Nanobody mutations at a helix and loop surface of VapC26

A protein surface that mixes small hydrophobic side chains, charged groups and exposed backbone is awkward to bind, because a partner has to cover the nonpolar parts while compensating the polar groups that lose their water. That was the problem at this site on VapC26, a ribonuclease from Mycobacterium tuberculosis. The structures and the effects on binding described here were all computed, not measured.

Target sequence: MIIDTSALLAYFDAAEPDHAAVSECIDSSADALVVSPYVVAELDYLVATRVGVDAELAVLRELAGGAWELANCGAAEIEQAARIVTKYQDQRIGIADAANVVLADRYRTRTILTLDRRHFSALRPIGGGRFTVIP

Starting nanobody: QWQLVESGGGLVQAGGSLRLSCTASGRTIRGISIGWYRQTAGNEREWVAFIAYDDSTYYADSVKGRFTISRDNAKNTVYLQMNSLKPEDTAVYYCARILPLHVTPSSPYYWGQGTPVTVSS

Predicted starting complex, target first:
């Protein structure tokens, strides 16, 4: 499954209203837990600014621990993401959303874990069909 | 599926030692904060020890100097070495994951099933 910033933040925070639902999705899954470098950067910024450096370091150390599939996004992935941004110009999606669409194709999944349903309801898989947006 | 499983509990005489194990399956414990807790019948769960994401260790006052928490990433296991055991250490011992945001050693998440420890006088 492809994991967006909003879901990953809720997973790491027991005080989040959606924590239990996100945790059930992640902890019951046998699939790769795919996290893009852009999601890592967004999460790092949010945790550091809203909570503090100790929480940021705890999150970074967990992400590095091997439980997560940290995706690679080089020149080829950025080129594909730019095509996705172009396709959805009227919705003004950013690199993180576009990269998640690219990585869904790369990892052969249609499952997106996010709390931002409006963002992903308009996006489509590269090969056609629809995303399964959870929780 | 990710699970934490405690083992190593049993019956021991006062002054004796036990080593408890908290083994994860399905996910690595590398970089994860893990705590040990204990509970007696009819009472609230009590924090015992905590190993942080960076392997820093912390202990409740009641066990300092007698208990040692450690991590073996290769075995996906956190240990609690319990020395100089007292009858008041009798409890069911649980390990739990401690989440990185808005969580202290006293606010655990993702419990194991527990392992009973009985310390006879």
């Amino acid at each position: 499954m492809i994991i967006d910033t909003s879901a990953l933040l809720a997973y790491f925070d027991a005080a989040e209203p959606d924590h239990a639902a996100v945790s059930e999705c992640i902890d019951s899954s046998a699939d790769a837990l795919v996290v893009s470098p852009y999601v890592v950067a967004e999460l790092d910024y949010l945790v550091a600014t809203r909570v503090g450096v100790d929480a940021e370091l705890a999150v970074l150390r967990e992400l590095a621990g091997g439980a997560w599939e940290l995706a690679n996004c080089g020149a080829a992935e950025i080129e594909q993401a730019a095509r996705i941004v172009t396709k959805y110009q009227d919705q003004r999606i950013g690199i993180a959303d576009a990269a998640n669409v690219v990585l869904a194709d790369r990892y052969r999944t249609r499952t997106i874990l996010t709390l931002d349903r409006r963002h992903f309801s308009a996006l489509r898989p590269i090969g056609g069909g629809r995303f399964t947006v959870i929780p | 599926q990710w699970q934490l499983v405690e083992s190593g509990g049993g019956l021991v005489q006062a002054g004796g030692s036990l080593r408890l194990s908290c083994t994860a399956s399905g996910r690595t414990i590398r970089g994860i904060s893990i705590g040990w807790y204990r509970q007696t019948a009819g009472n609230e769960r009590e924090w015992v020890a905590f190993i942080a994401y960076d392997d820093s260790t912390y202990y409740a006052d009641s066990v300092k100097g007698r208990f040692t928490i450690s991590r073996d990433n290769a075995k996906n296991t956190v240990y609690l070495q319990m020395n100089s055991l007292k009858p008041e250490d009798t409890a069911v011992y649980y390990c739990a994951r401690i989440l990185p945001l808005h969580v202290t050693p006293s606010s655990p998440y993702y419990w194991g099933q527990g392992t009973p420890v009985t310390v006879s006088s």

Residues are numbered sequentially along each chain, without an antibody numbering scheme. Every mutation was made in the nanobody and judged against the current lead, initially the starting design.

The first mutant, L99N in CDR3, scored far below the start. The leucine had rested against target A14 and H19, and with asparagine the complex could not be modelled reliably. Losing that nonpolar contact may have mattered, but there was no dependable structure to check.

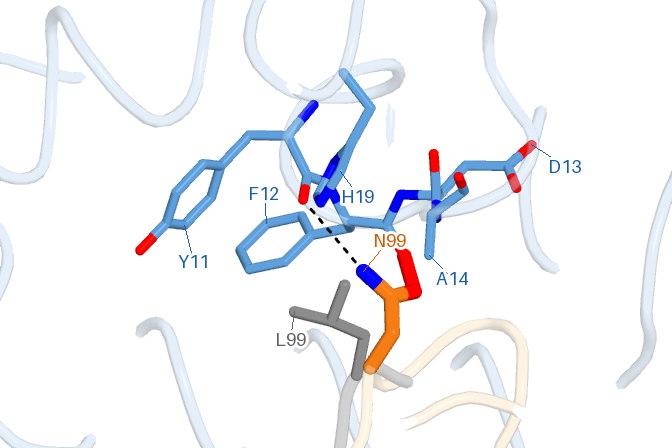
L99N, with the old side chain in gray, the new one in orange, and target Y11, F12, D13, A14 and H19 in blue. Here and below, any dashes link polar atoms that lie close in one sampled model; only those that persist from model to model count as bonds in the text.

D54Y, in CDR2, gave a large predicted loss. The aspartate had only grazed target R61, and the mutant's placement was uncertain, so the contacts did not explain the size of the drop.

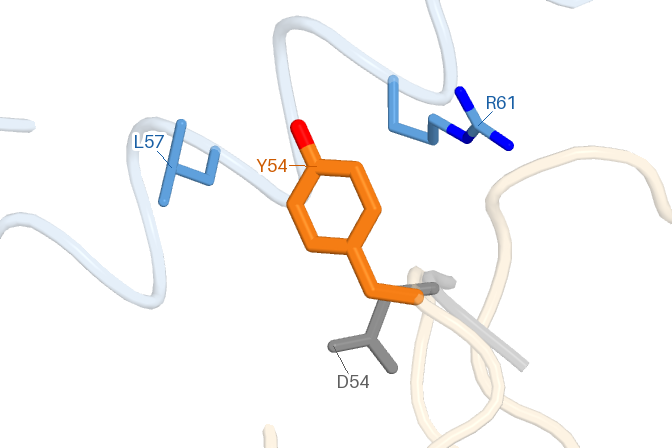
D54Y beside target L57 and R61.

R27L, in CDR1, was predicted to impair binding severely. The arginine had hydrogen-bonded to the backbone of target I26 and S29 and lain against A67. A leucine side chain cannot donate such bonds, a plausible cause, although this mutant also lacked a trustworthy model.

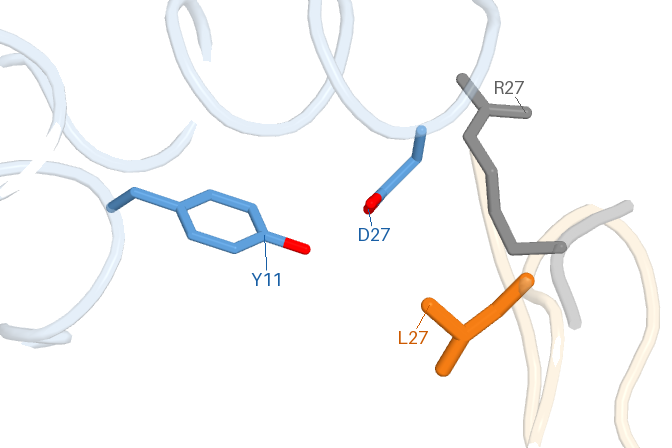
R27L near target Y11 and D27, with the old binder laid onto the new pose.

Y53S in CDR2 and L99T in CDR3 together scored far above the start, and this mutant became the current lead. The serine kept the tyrosine's contacts with target A58 and R61 but gave up L57, while nanobody D54 settled against R61. The threonine left target H19, packed along F12, D13 and A14, and hydrogen-bonded to the backbone of F12 and A14. A short hydroxyl-bearing side chain seemed well suited to those exposed peptide groups, but this comparison alone could not divide the credit.

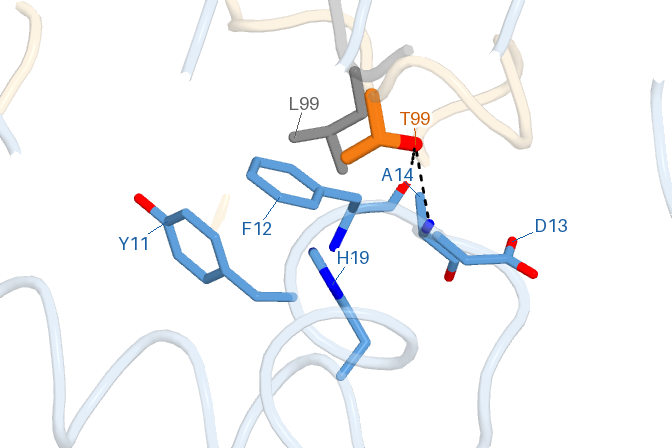
L99T among target Y11, F12, D13, A14 and H19.

Y109S, in CDR3, brought a slight predicted gain and was carried forward. The tyrosine had hydrogen-bonded to target D27 and the backbone of S23, whereas the serine touched H19. Neighboring nanobody Y110 lost its contacts with target A14 and H19. These exchanges offered no clear reason for the improvement.

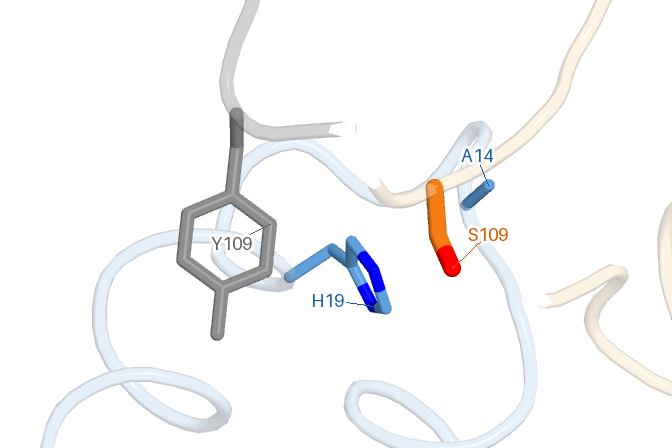
Y109S near target A14 and H19, with the old binder superposed on the new pose.

L101F, in CDR3, was predicted to diminish binding. The leucine had nestled among target F12, D13, V47 and V51, its backbone hydrogen-bonded to that of F12. Phenylalanine kept those neighbors and reached A55, but the backbone bond disappeared. The larger ring probably fitted only by displacing the loop.

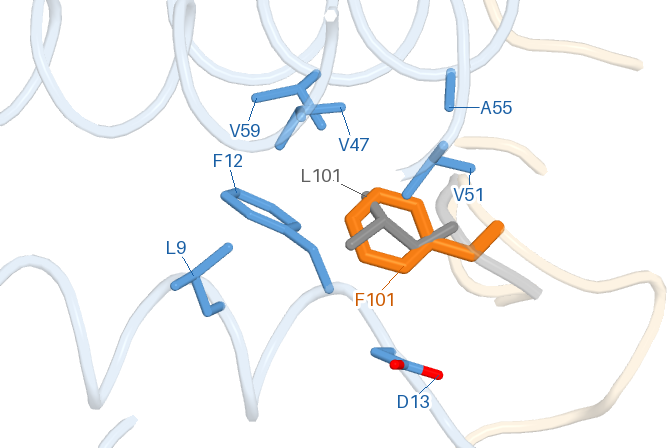
L101F with target F12, D13, V47, V51 and A55.

With T28P in CDR1, the nanobody scored slightly above the current lead and replaced it. Proline lay against target G66 and A67 just as threonine had. Since the contacts were unchanged, the benefit may have come from proline restraining the backbone in a suitable shape.

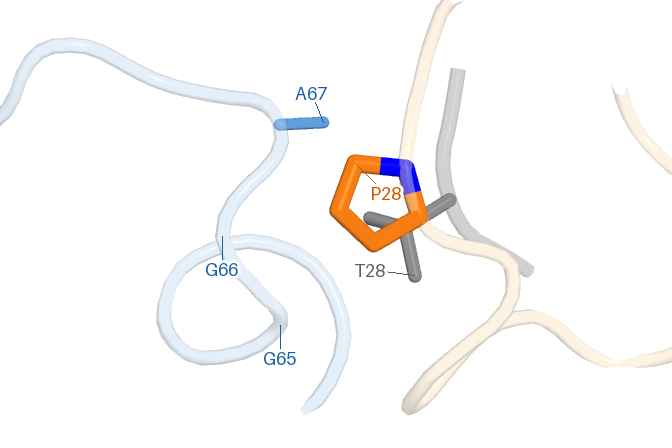
T28P alongside target G65, G66 and A67.

The CDR3 reversion T99L produced a predicted loss. Leucine regained target H19 but lost threonine's packing against D13 and its hydrogen bond to the A14 backbone. Nanobody W2 also lost its backbone bond to target D27. Tested alone, then, threonine was preferred here, plausibly because it combined close packing with a polar bond.

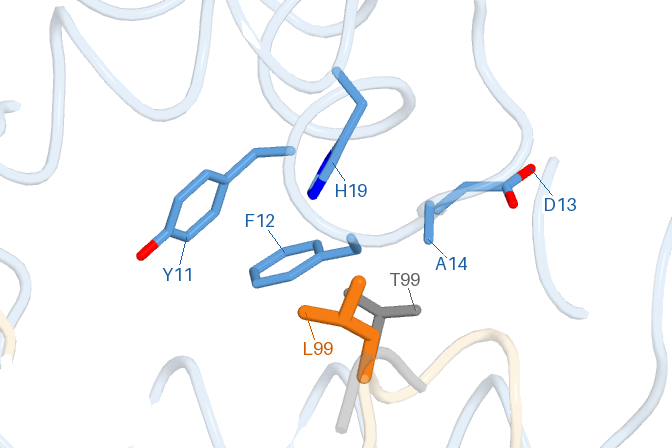
T99L beside target F12, D13, A14 and H19.

Restoring the CDR2 tyrosine, S53Y, was predicted to impair binding. The ring added target L57 to the serine's contacts with A58 and R61, but nanobody D54 no longer met R61. The serine therefore contributed too, perhaps by leaving room for its acidic neighbor to approach the arginine.

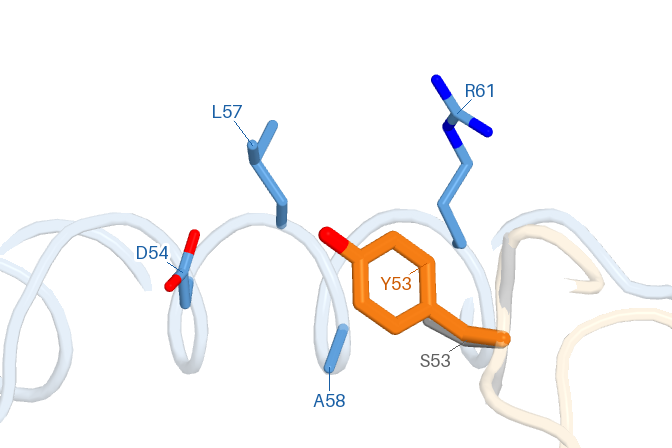
S53Y facing target D54, L57, A58 and R61.

The mutant combining P28T in CDR1 with H102M in CDR3 scored below the current lead. Threonine retained the contacts with target G66 and A67, and methionine touched A14 as well as the histidine's partner, A15. The result agreed with the earlier mild preference for proline, but methionine's own effect was not isolated.

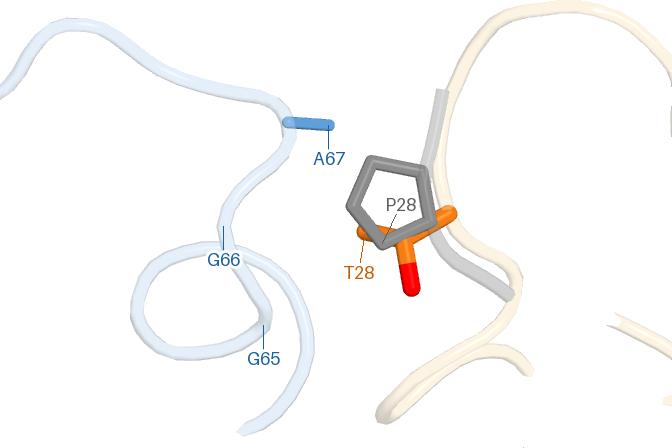
P28T next to target G65, G66 and A67.

R97Y, at the base of CDR3, gave a predicted loss. The arginine had formed a salt bridge with target E62 while packing against Y11 and bonding to its backbone. Tyrosine still hydrogen-bonded to E62 but left Y11. A neutral phenol was apparently a poor substitute for a long cation linking these parts of the site.

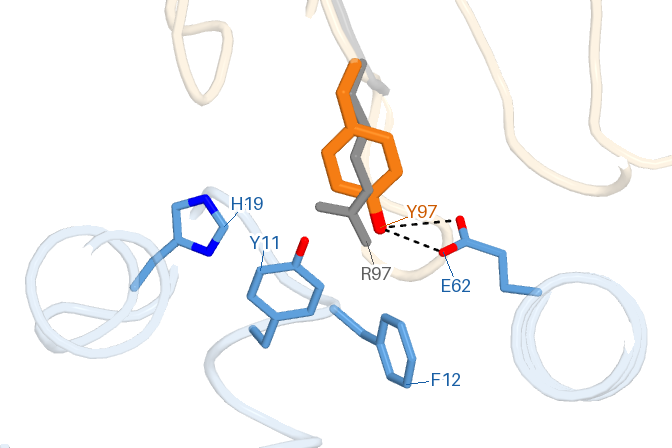
R97Y with target Y11, F12, H19 and E62.

R27Q, in CDR1, was predicted to diminish binding. Glutamine stayed against target A67 but lost L33 and the hydrogen bonds to the backbone of I26 and S29. Together with the leucine result, this suggested that the position needed arginine's reach or charge, which a shorter, neutral donor could not supply.

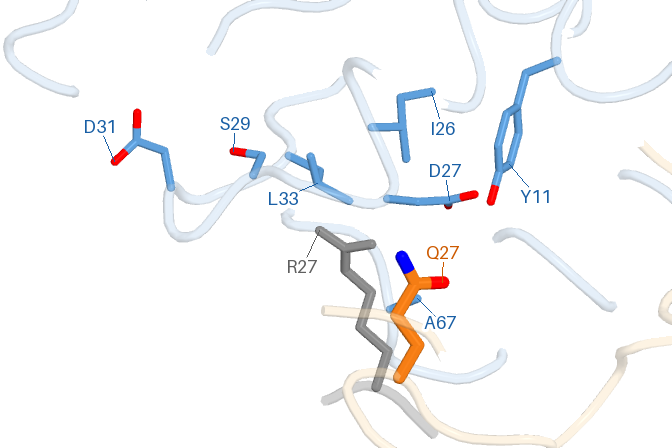
R27Q near target I26, D27, S29, L33 and A67.

T99N, in CDR3, scored below the current lead. Asparagine packed along target F12, D13 and A14 as threonine had, and it hydrogen-bonded to the backbone of F12 as well as A14. Hydrogen bonding alone thus could not explain threonine's advantage. Its compact, branched shape may have fitted better than either asparagine or leucine.

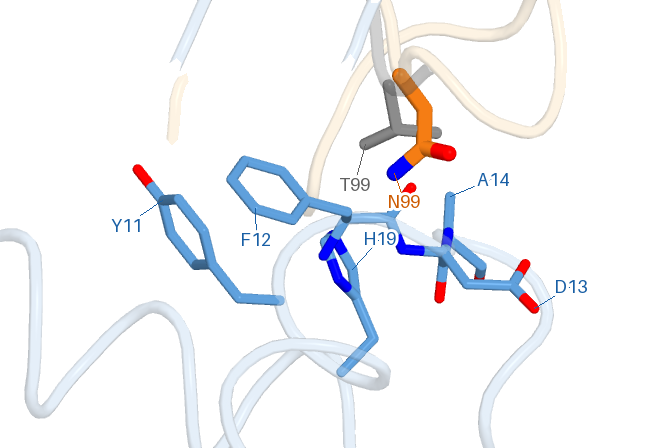
T99N among target Y11, F12, D13, A14 and H19.

Pairing R30A in CDR1 with T104D in CDR3 led to a slight predicted loss. Alanine preserved the arginine's contact with target G65. The threonine had only brushed target A14, and the aspartate found no consistent partner. The small effect suggested that both positions were peripheral, although neither was tested alone.

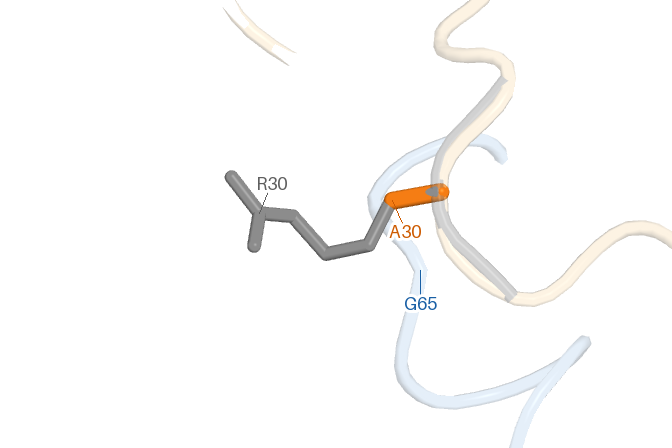
R30A beside target G65.

G31E, in CDR1, was predicted to impair binding sharply. The glycine had sat at the edge of contact with target A58, R61 and E62. Glutamate packed against R61 and G65 and formed a salt bridge with R61, but nanobody R27 lost its hold on target S29 and L33. Crowding, backbone strain or repulsion from E62 could have outweighed the new ion pair.

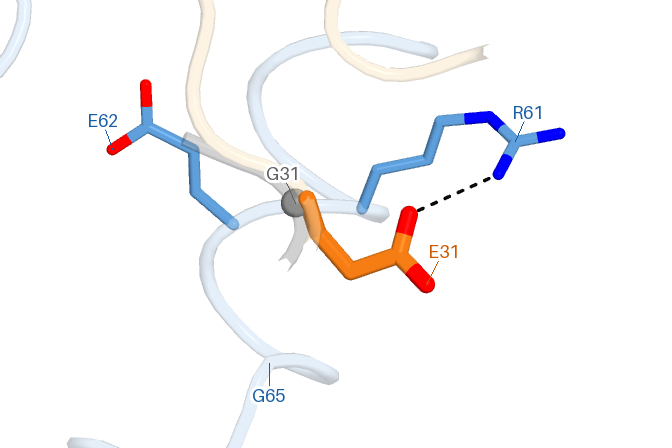
G31E facing target R61, E62 and G65.

R30I in CDR1, combined with S109Y in CDR3, scored below the current lead. Isoleucine touched target G65 as arginine had. The serine by then had no stable target contact, whereas tyrosine lay against H19, A20 and S23. Elsewhere, nanobody W2 and H102 lost their packing with target D27 and A15, respectively. The larger side chain may have shifted the nanobody, but the loss could not be assigned to either mutation.

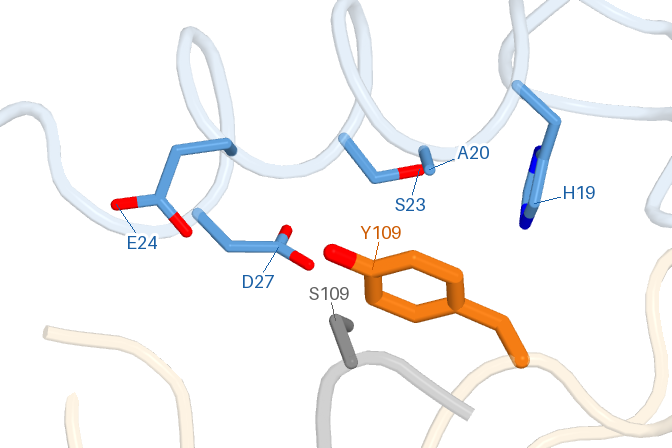
S109Y near target H19, A20, S23, E24 and D27, with the old binder overlaid on the new pose.

The best design overall carried T28P, Y53S, L99T and Y109S. It scored far above the start, and its interface was modelled with confidence.

Final nanobody: QWQLVESGGGLVQAGGSLRLSCTASGRPIRGISIGWYRQTAGNEREWVAFIASDDSTYYADSVKGRFTISRDNAKNTVYLQMNSLKPEDTAVYYCARITPLHVTPSSPSYWGQGTPVTVSS

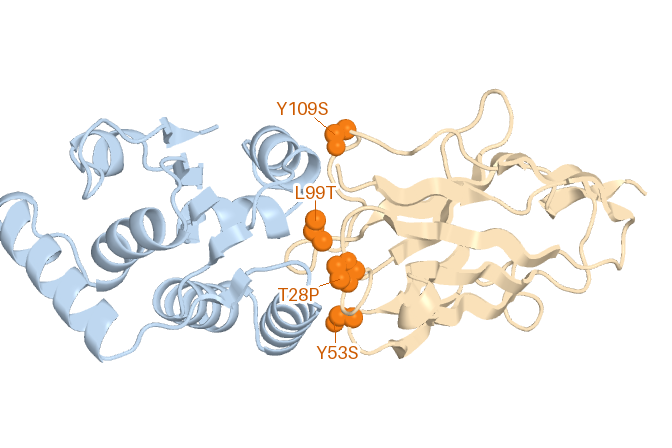
The whole final complex, with the target in pale blue, the nanobody in pale orange and the side chains that differ from the start as orange spheres.

The predictions favored a CDR3 fitted closely to target F12 through A14, with compact, hydroxyl-bearing T99 bonding to the backbone and L101 pairing with F12 while reaching V47 and V51. Between them, nanobody P100, which was never varied, covered target F12, A58 and V59. Arginine was preferred at nanobody position 97, bridging target Y11 and E62, and at position 27, reaching the backbone of target I26 and S29. Small residues suited nanobody positions 31 and 53 opposite the target helix bearing R61, with milder preferences for proline at 28 and serine at 109.

The predictions argued against replacing R27 or R97, putting glutamate at 31, using leucine or asparagine at 99, or placing bulky aromatic rings at 53, 54 or 101. At this site, added contacts were a poor guide to predicted binding when they came at the expense of existing backbone hydrogen bonds.